# Mutational analysis of a minibinder against a TNT domain-containing protein

The target was the TNT domain-containing protein of *Streptococcus intermedius*.

Target sequence: MEAPSLAGANHSKTSTSLREFFKERGVVFSESGSKAGKESKIFKAEKVTLENGEVAYKSADLVNGQPVLVRSRNFLDEAGKIKWPAANGFVVDSAGNPITKPANLKAGQVIDRFGSNGGRFTSPVDNGEKLAFNTRGLPYPEGYQEYHQYEVVKDITKENILKAYNEVPQKLQYFLNERLSKYGNPVDVLSDVKKGQIAKVFGHGGGTQIQFGSNLEYYEILGFLKEVK

Starting binder sequence: NKYPLRFARLLLRELAGDDDDYYGYSSSSSSSSSRTRRLIREAREILDRAEARGLENDPRILARLAGIFFEINPDTAAEFAEFLAEFQ

Modelled complex:
Amino acid sequence: MEAPSLAGANHSKTSTSLREFFKERGVVFSESGSKAGKESKIFKAEKVTLENGEVAYKSADLVNGQPVLVRSRNFLDEAGKIKWPAANGFVVDSAGNPITKPANLKAGQVIDRFGSNGGRFTSPVDNGEKLAFNTRGLPYPEGYQEYHQYEVVKDITKENILKAYNEVPQKLQYFLNERLSKYGNPVDVLSDVKKGQIAKVFGHGGGTQIQFGSNLEYYEILGFLKEVK
Amino acid sequence: NKYPLRFARLLLRELAGDDDDYYGYSSSSSSSSSRTRRLIREAREILDRAEARGLENDPRILARLAGIFFEINPDTAAEFAEFLAEFQ
Repeated sequence: MEAPSLAGANHSKTSTSLREFFKERGVVFSESGSKAGKESKIFKAEKVTLENGEVAYKSADLVNGQPVLVRSRNFLDEAGKIKWPAANGFVVDSAGNPITKPANLKAGQVIDRFGSNGGRFTSPVDNGEKLAFNTRGLPYPEGYQEYHQYEVVKDITKENILKAYNEVPQKLQYFLNERLSKYGNPVDVLSDVKKGQIAKVFGHGGGTQIQFGSNLEYYEILGFLKEVK
Repeated sequence: NKYPLRFARLLLRELAGDDDDYYGYSSSSSSSSSRTRRLIREAREILDRAEARGLENDPRILARLAGIFFEINPDTAAEFAEFLAEFQ
């Protein structure tokens, strides 16, 4: 199954802008094409200052009619769209496949996320120590999205996911089936929790990313995660 | 019973089209009227207050949420009502 978090679109493999696409194939943009003295057809990302003093830039990507903010104009293509990395930001092997392994999350482990429980990407919080923001491969300013921590309440295994799926109200099973079946068997999808190192994207990279099979909210309602801070 | 409010929040997030994963999204699903955005904010506030106060099964709160869902998308309201019927 291709990355289930793609927003319902089967992309041509990456969110890479045309500019980055050509760079990867050896095309060099001329120094004489610098912004000085040239036409300004490039999207002009408006600068904003957040309440915490952090500087950000409005992208052309909208969520609920509002521009998504990024830390650097360099994270945007010429159309102002965020230059999303391949392979969900994981380091890839020589064939371009993400280098990941099963996360094997156990009860008591803590994970965190900058963003709502409507997402599936998290990082470990080991011994109370959270990963530095710039290792996470996120284009947003740190203060842009709310920070959340979750405790794993129950070992996230296929056996436990199946049991929980069978124990929830029938209408909730139906709900999950309708949303998940296009990605595969819902229990298999939810059980597929992976971790790997983040590539050097939107910062330093090198942090550990945990990719859930679907949105964290489903794991909360199934009894595997609870928010703690 | 914790499921009614949690399910309402799932439905509300789907209506809002809020996908904050960093991977590969566009804003096409967020094209909504100012009236719809007001209704989503209202529902979110009701959910936040109900959860903060532990009012997980208050029939008046659930009915108000269903009404808001109906104003936004009658199919969502029907789905919520069908879910609630399982607990009667």

All structures and outcomes were predicted computationally, and none was verified experimentally.

## Helix 1 and the neighboring loops

The starting design served as the initial reference for Y3M+L10A+D19Y+Y22H. Binder Y3 had rested on target V168, P169 and L172, and L10 on target F175, E217, Y218 and I221. Binder Y22 had contacted target W84, P85, N88 and Y140, while D19 was peripheral. The combination was predicted to be a strongly affinity-reducing change. The binder could not be placed reliably, possibly because it had lost nonpolar surface at several sites.

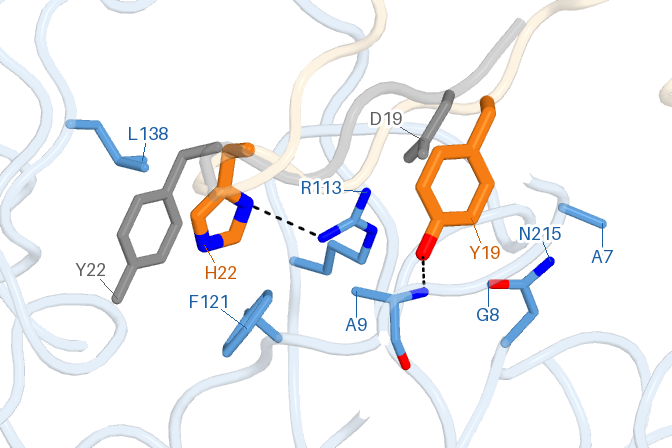
Y22H and D19Y are shown with target R113, F121 and L138, with old side chains in gray, new ones in orange and target residues in blue. Dashes in these pictures mark polar contacts in a single prediction; the description keeps to bonds found in a majority of the models.

Y3F+L11R+E14G+Y23K altered binder Y3 together with L11, which grazed target F175, E14, which formed a salt bridge with target R179, and Y23, which lay against target N88 and F121. In the model, this variant behaved as a severely compromised binder. No clear binding mode emerged. Removing the salt bridge and placing flexible glycine in a helix may both have contributed.

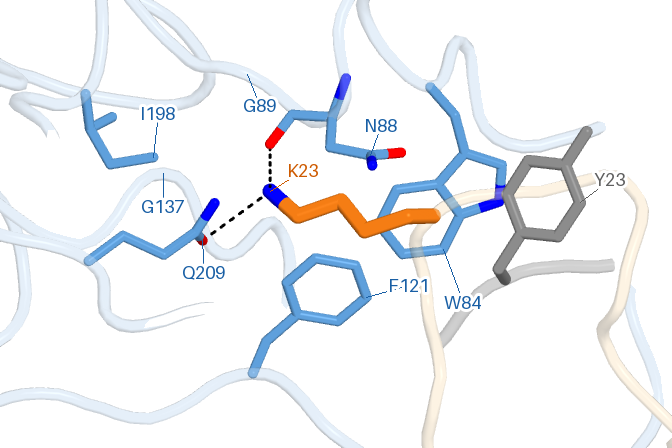
Y23K is shown with target W84, N88 and F121.

## Acidic residues of helix 4 and the long loop

E82K+E86K reversed two binder charges near target K171. E82 had only brushed that lysine, whereas E86 had packed against it and hydrogen-bonded to the target backbone at Q170 and K171. Computationally, the variant bound very unfavorably compared with the reference. Its position was uncertain, and repulsion from target K171 was a plausible cause.

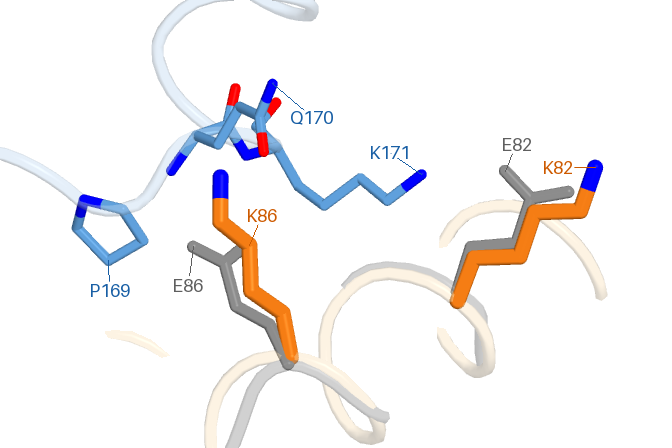
E82K+E86K is overlaid on the earlier pose beside target P169, Q170 and K171.

D18I+D20S replaced two binder aspartates with marginal contacts, D18 near target V63 and N64, and D20 near target R113 and G118. Compared with the reference, the pair was predicted to reduce affinity. No dependable pose was obtained, and the faint original contacts did not explain the loss.

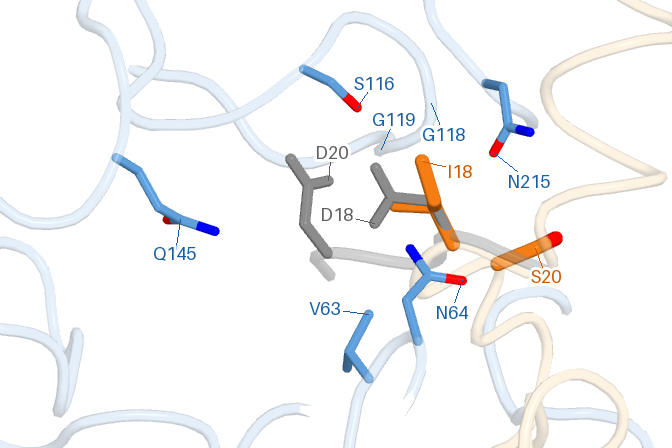
D18I+D20S is overlaid on the earlier pose beside target V63, N64 and G118.

## Contacts around target F175 and W84

In F7V+Y25I, aliphatic side chains replaced two aromatic ones. Binder F7 had contacted target L172 and F175, and Y25 had contacted target V63, V68 and W84. The change was predicted to be affinity-enhancing, and the variant became the reference. The binder shifted, with V7 retaining target F175 and I25 only skimming target V63. The smaller side chains may have allowed a better overall fit.

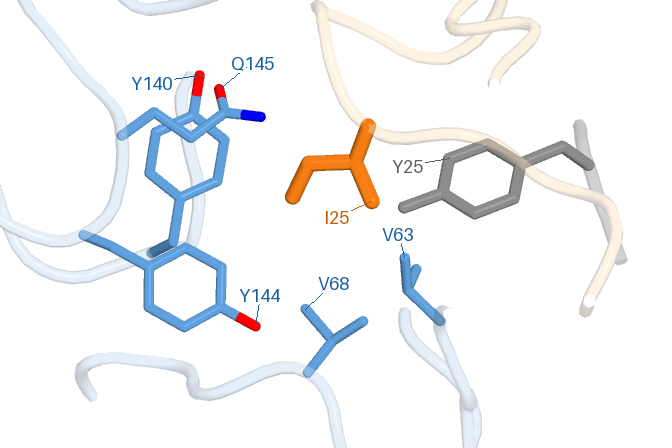
Y25I is shown with target V63, V68 and Y140, with the old binder overlaid on the new pose.

Y3R+Y23I+I25W+E86D spanned the interface. Binder Y3 had contacted target P169 and L172, and E86 target P169 and K171. Binder Y23 had occupied the patch around target W84, with I25 near target V63. The modelled variant behaved as a binder roughly equivalent to the reference and was not retained. In an altered pose, R3 hydrogen-bonded to the backbone of target I221, I23 reached target Y140, and W25 met target P4, L18, F22 and W84. Lost packing on target P169 may have offset these gains.

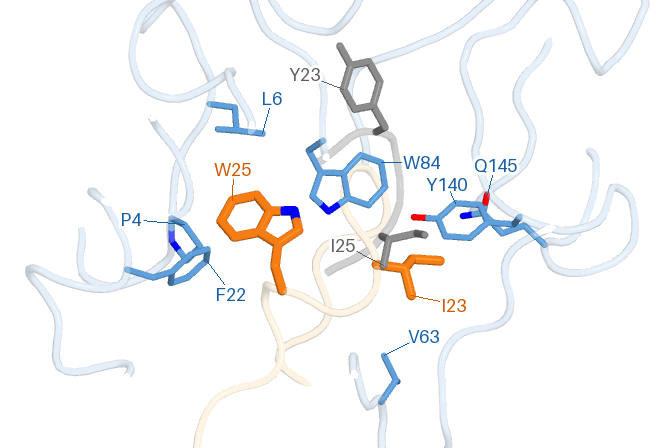
Y23I and I25W are shown with target F22, W84 and Y140, with the old binder overlaid on the new pose.

L11Q+Y22G changed binder residues that lay against target F175 and W84, respectively. Computationally, the variant bound comparably to the reference, which was kept. Q11 maintained the contact with target F175, while G22 made little contact and the pose moved. The ring at binder position 22 therefore appeared dispensable.

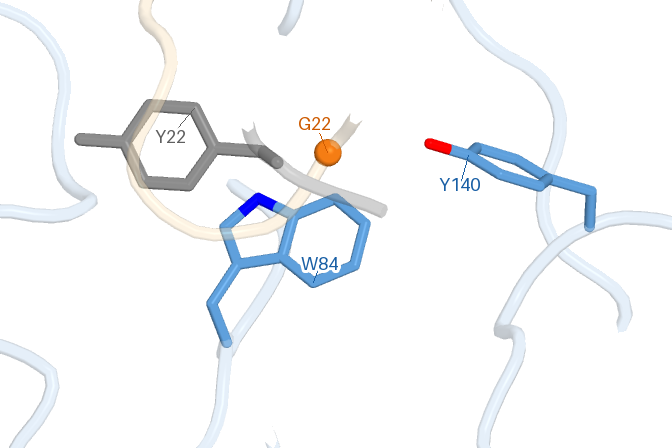
Y22G is shown with target W84 and Y140.

E14R+Y23R placed arginines at binder E14, the salt-bridge partner of target R179, and Y23, which had contacted target W84, P85, N88 and L138. The mutations were predicted to reduce affinity sharply relative to the reference. The complex had no well-defined arrangement. Repulsion between binder R14 and target R179 was a likely factor, although its effect was not isolated.

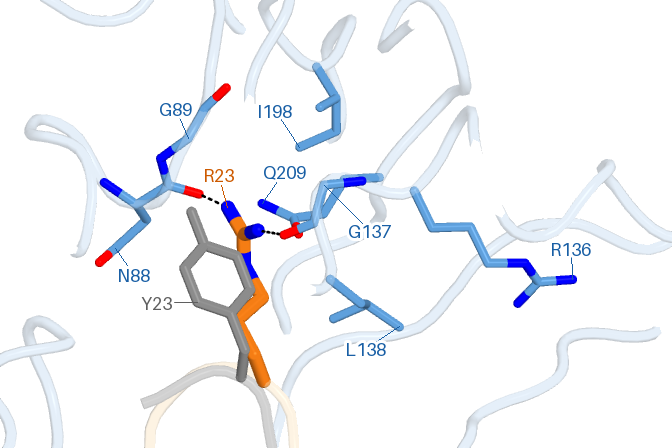
Y23R is shown with target N88, R136 and L138.

R6K+L10V+Y22G+Y23N made four binder side chains smaller. R6 had engaged target E220 and I221, L10 had contacted target F175, E217 and Y218, and both tyrosines had touched target W84. The variant behaved as an improved binder in the prediction and became the reference. K6 still met target E220 and I221, and V10 kept target F175 and E217, but G22 and N23 were largely disengaged. The binder repositioned, gaining a salt bridge from its E82 to target K171, which suggested that reduced bulk helped the helices settle.

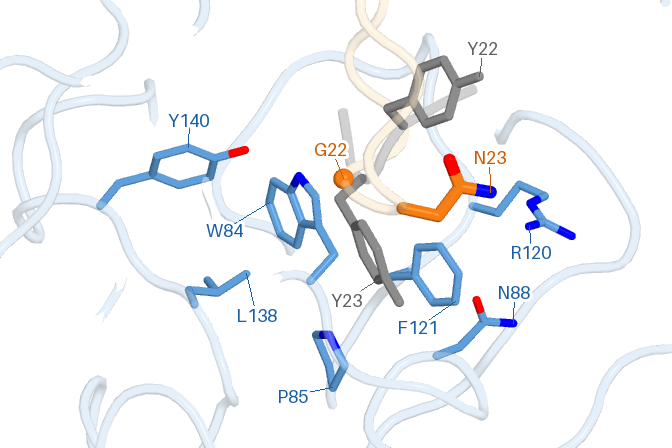
Y22G and Y23N are shown with target W84, N88 and F121.

V7P+G22Y substituted binder V7, which rested on target F175, and restored tyrosine at G22, which had no persistent contact. This was computed to be a strongly affinity-reducing change. P7 still touched target F175 and Y22 packed broadly around target W84, but binder Y3 lost target V168, P169 and L172. Proline, which lacks a backbone amide hydrogen, may have distorted helix 1.

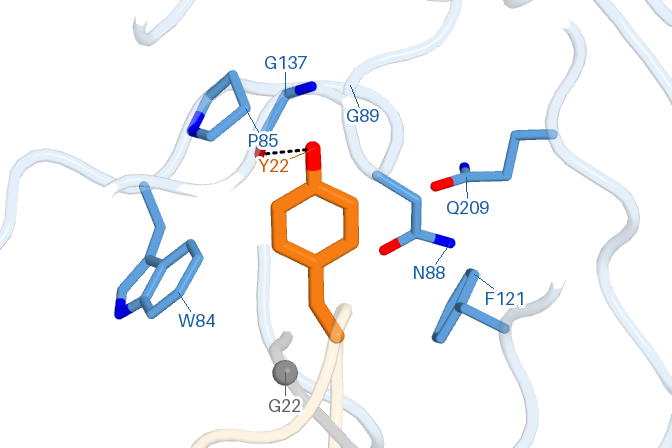
G22Y is shown with target W84, P85, N88 and F121.

V10L+N23I enlarged binder V10, which contacted target F175 and E217, and replaced N23, which lightly touched target W84, N88 and F121. In the model, the variant behaved as a compromised binder. L10 added contacts with target R179 and Y218, while I23 found no lasting partner. Leucine may have displaced the helix, or isoleucine may have left nonpolar surface exposed.

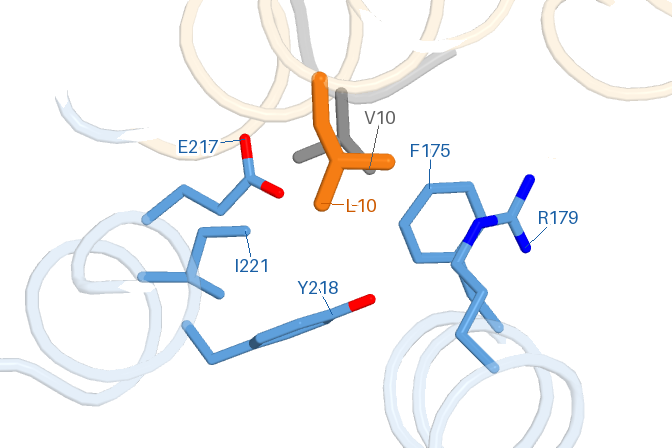
V10L is shown with target F175, R179, E217 and Y218.

## Contacts along the target helix from K171 to R179

Y3R+E14D+T76S+E79Q changed both binder glutamates paired with target R179. Binder Y3 had covered target V168, P169 and L172, whereas T76 had no stable contact. Computationally, the variant bound far less favorably than the reference. D14 kept its salt bridge, Q79 lost its own, and R3 exchanged the tyrosine's packing for a hydrogen bond to the backbone of target I221. Since Y3R had been tolerated in another combination, the losses may have been cumulative.

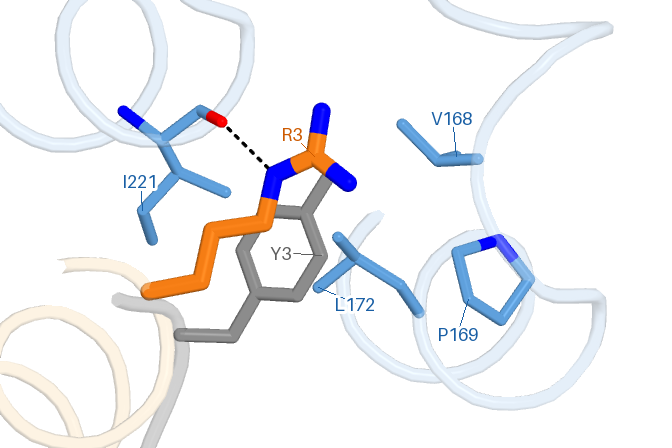
Y3R is shown with target V168, P169, L172 and I221.

D48A+E86D combined a mutation at binder D48, a helix 2 residue without a consistent target partner, with shortening of E86, which lay against target K171. The pair was predicted to roughly preserve affinity and was not carried forward. D86 retained the contact, suggesting that either acidic side chain suited this site.

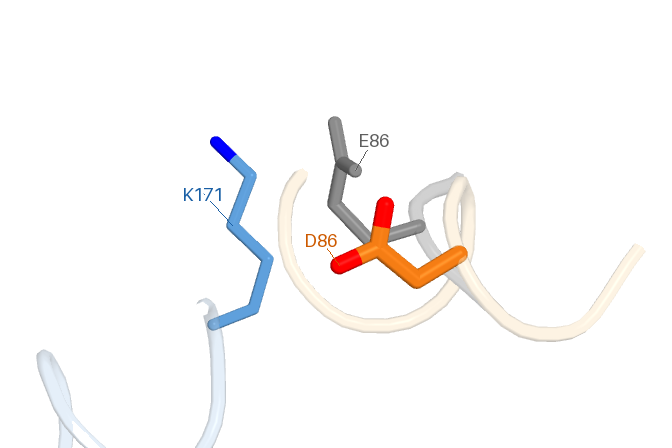
E86D is shown with target K171.

D20P+S26P+F83I+E86D altered the long loop and helix 4. Binder D20 had formed polar bonds with target R113 and S116, and S26 had no regular contact. Binder F83 had contacted target K171 and L172, and E86 target K171. The change was predicted to be affinity-enhancing, and the variant became the reference. In the shifted pose, P20 only grazed target N215, P26 met target F21, and I83 contacted target K171 and F175. Binder D86 reached target P169 and hydrogen-bonded to the backbone of target K171. Loop stiffening or helix 4 repacking may have helped, but no single mutation could be credited.

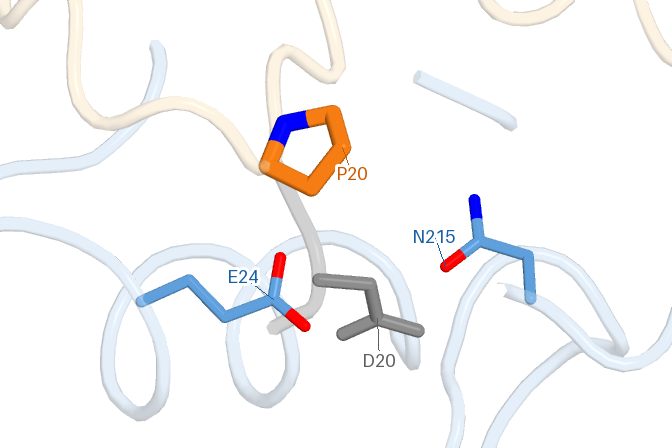
D20P is shown with target E24 and N215, with the old binder overlaid on the new pose.

V10A+L11F+R13Y+I83K replaced three binder residues contacting target F175, along with R13, which formed a salt bridge with target E217. The modelled variant behaved as a severely compromised binder. No reliable placement was found. Disrupted packing around target F175, the missing salt bridge and a new positive charge beside target K171 were all possible causes.

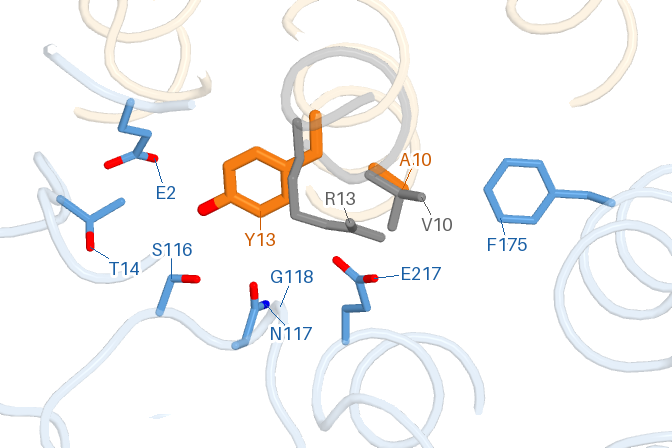
V10A and R13Y are overlaid on the earlier pose beside target G118, F175 and E217.

## Interface preferences of the target

The best design carried R6K+F7V+L10V+D20P+Y22G+Y23N+Y25I+S26P+F83I+E86D. Its interface was modelled with confidence, and it was predicted to bind far better than the starting design.

Final binder sequence: NKYPLKVARVLLRELAGDDPDGNGIPSSSSSSSSRTRRLIREAREILDRAEARGLENDPRILARLAGIFFEINPDTAAEFAEILADFQ

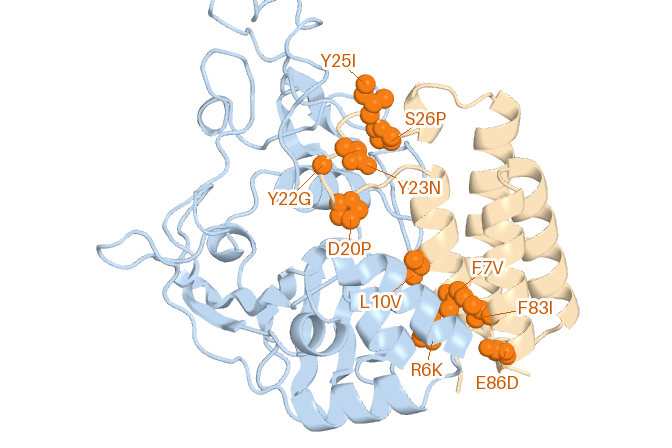
The final complex is shown with the target in pale blue, the binder in pale orange and side chains differing from the start as orange spheres.

The predictions favored aliphatic packing around target F175, supplied by binder V7, V10, L11 and I83, although glutamine was tolerated at position 11. Beside this cluster, the ring of binder Y3 covered target P169, L172 and I221, and binder K6 lay against target E220 and I221.

They also favored complementary charges around that patch: binder R13 opposite target E217, acidic residues at binder positions 14 and 79 opposite target R179, and acidic residues at positions 82 and 86 beside target K171. Binder R44 added a salt bridge to target E2. In the long loop, the preferred designs shed the tyrosines at positions 22, 23 and 25 and gained prolines at 20 and 26, the latter contacting target F21.

The predictions disfavored variants with positive charge at binder positions 14, 82, 83 or 86, proline or glycine in helix 1, or alanine at position 10. Because every variant combined mutations, these single-position preferences remained inferences.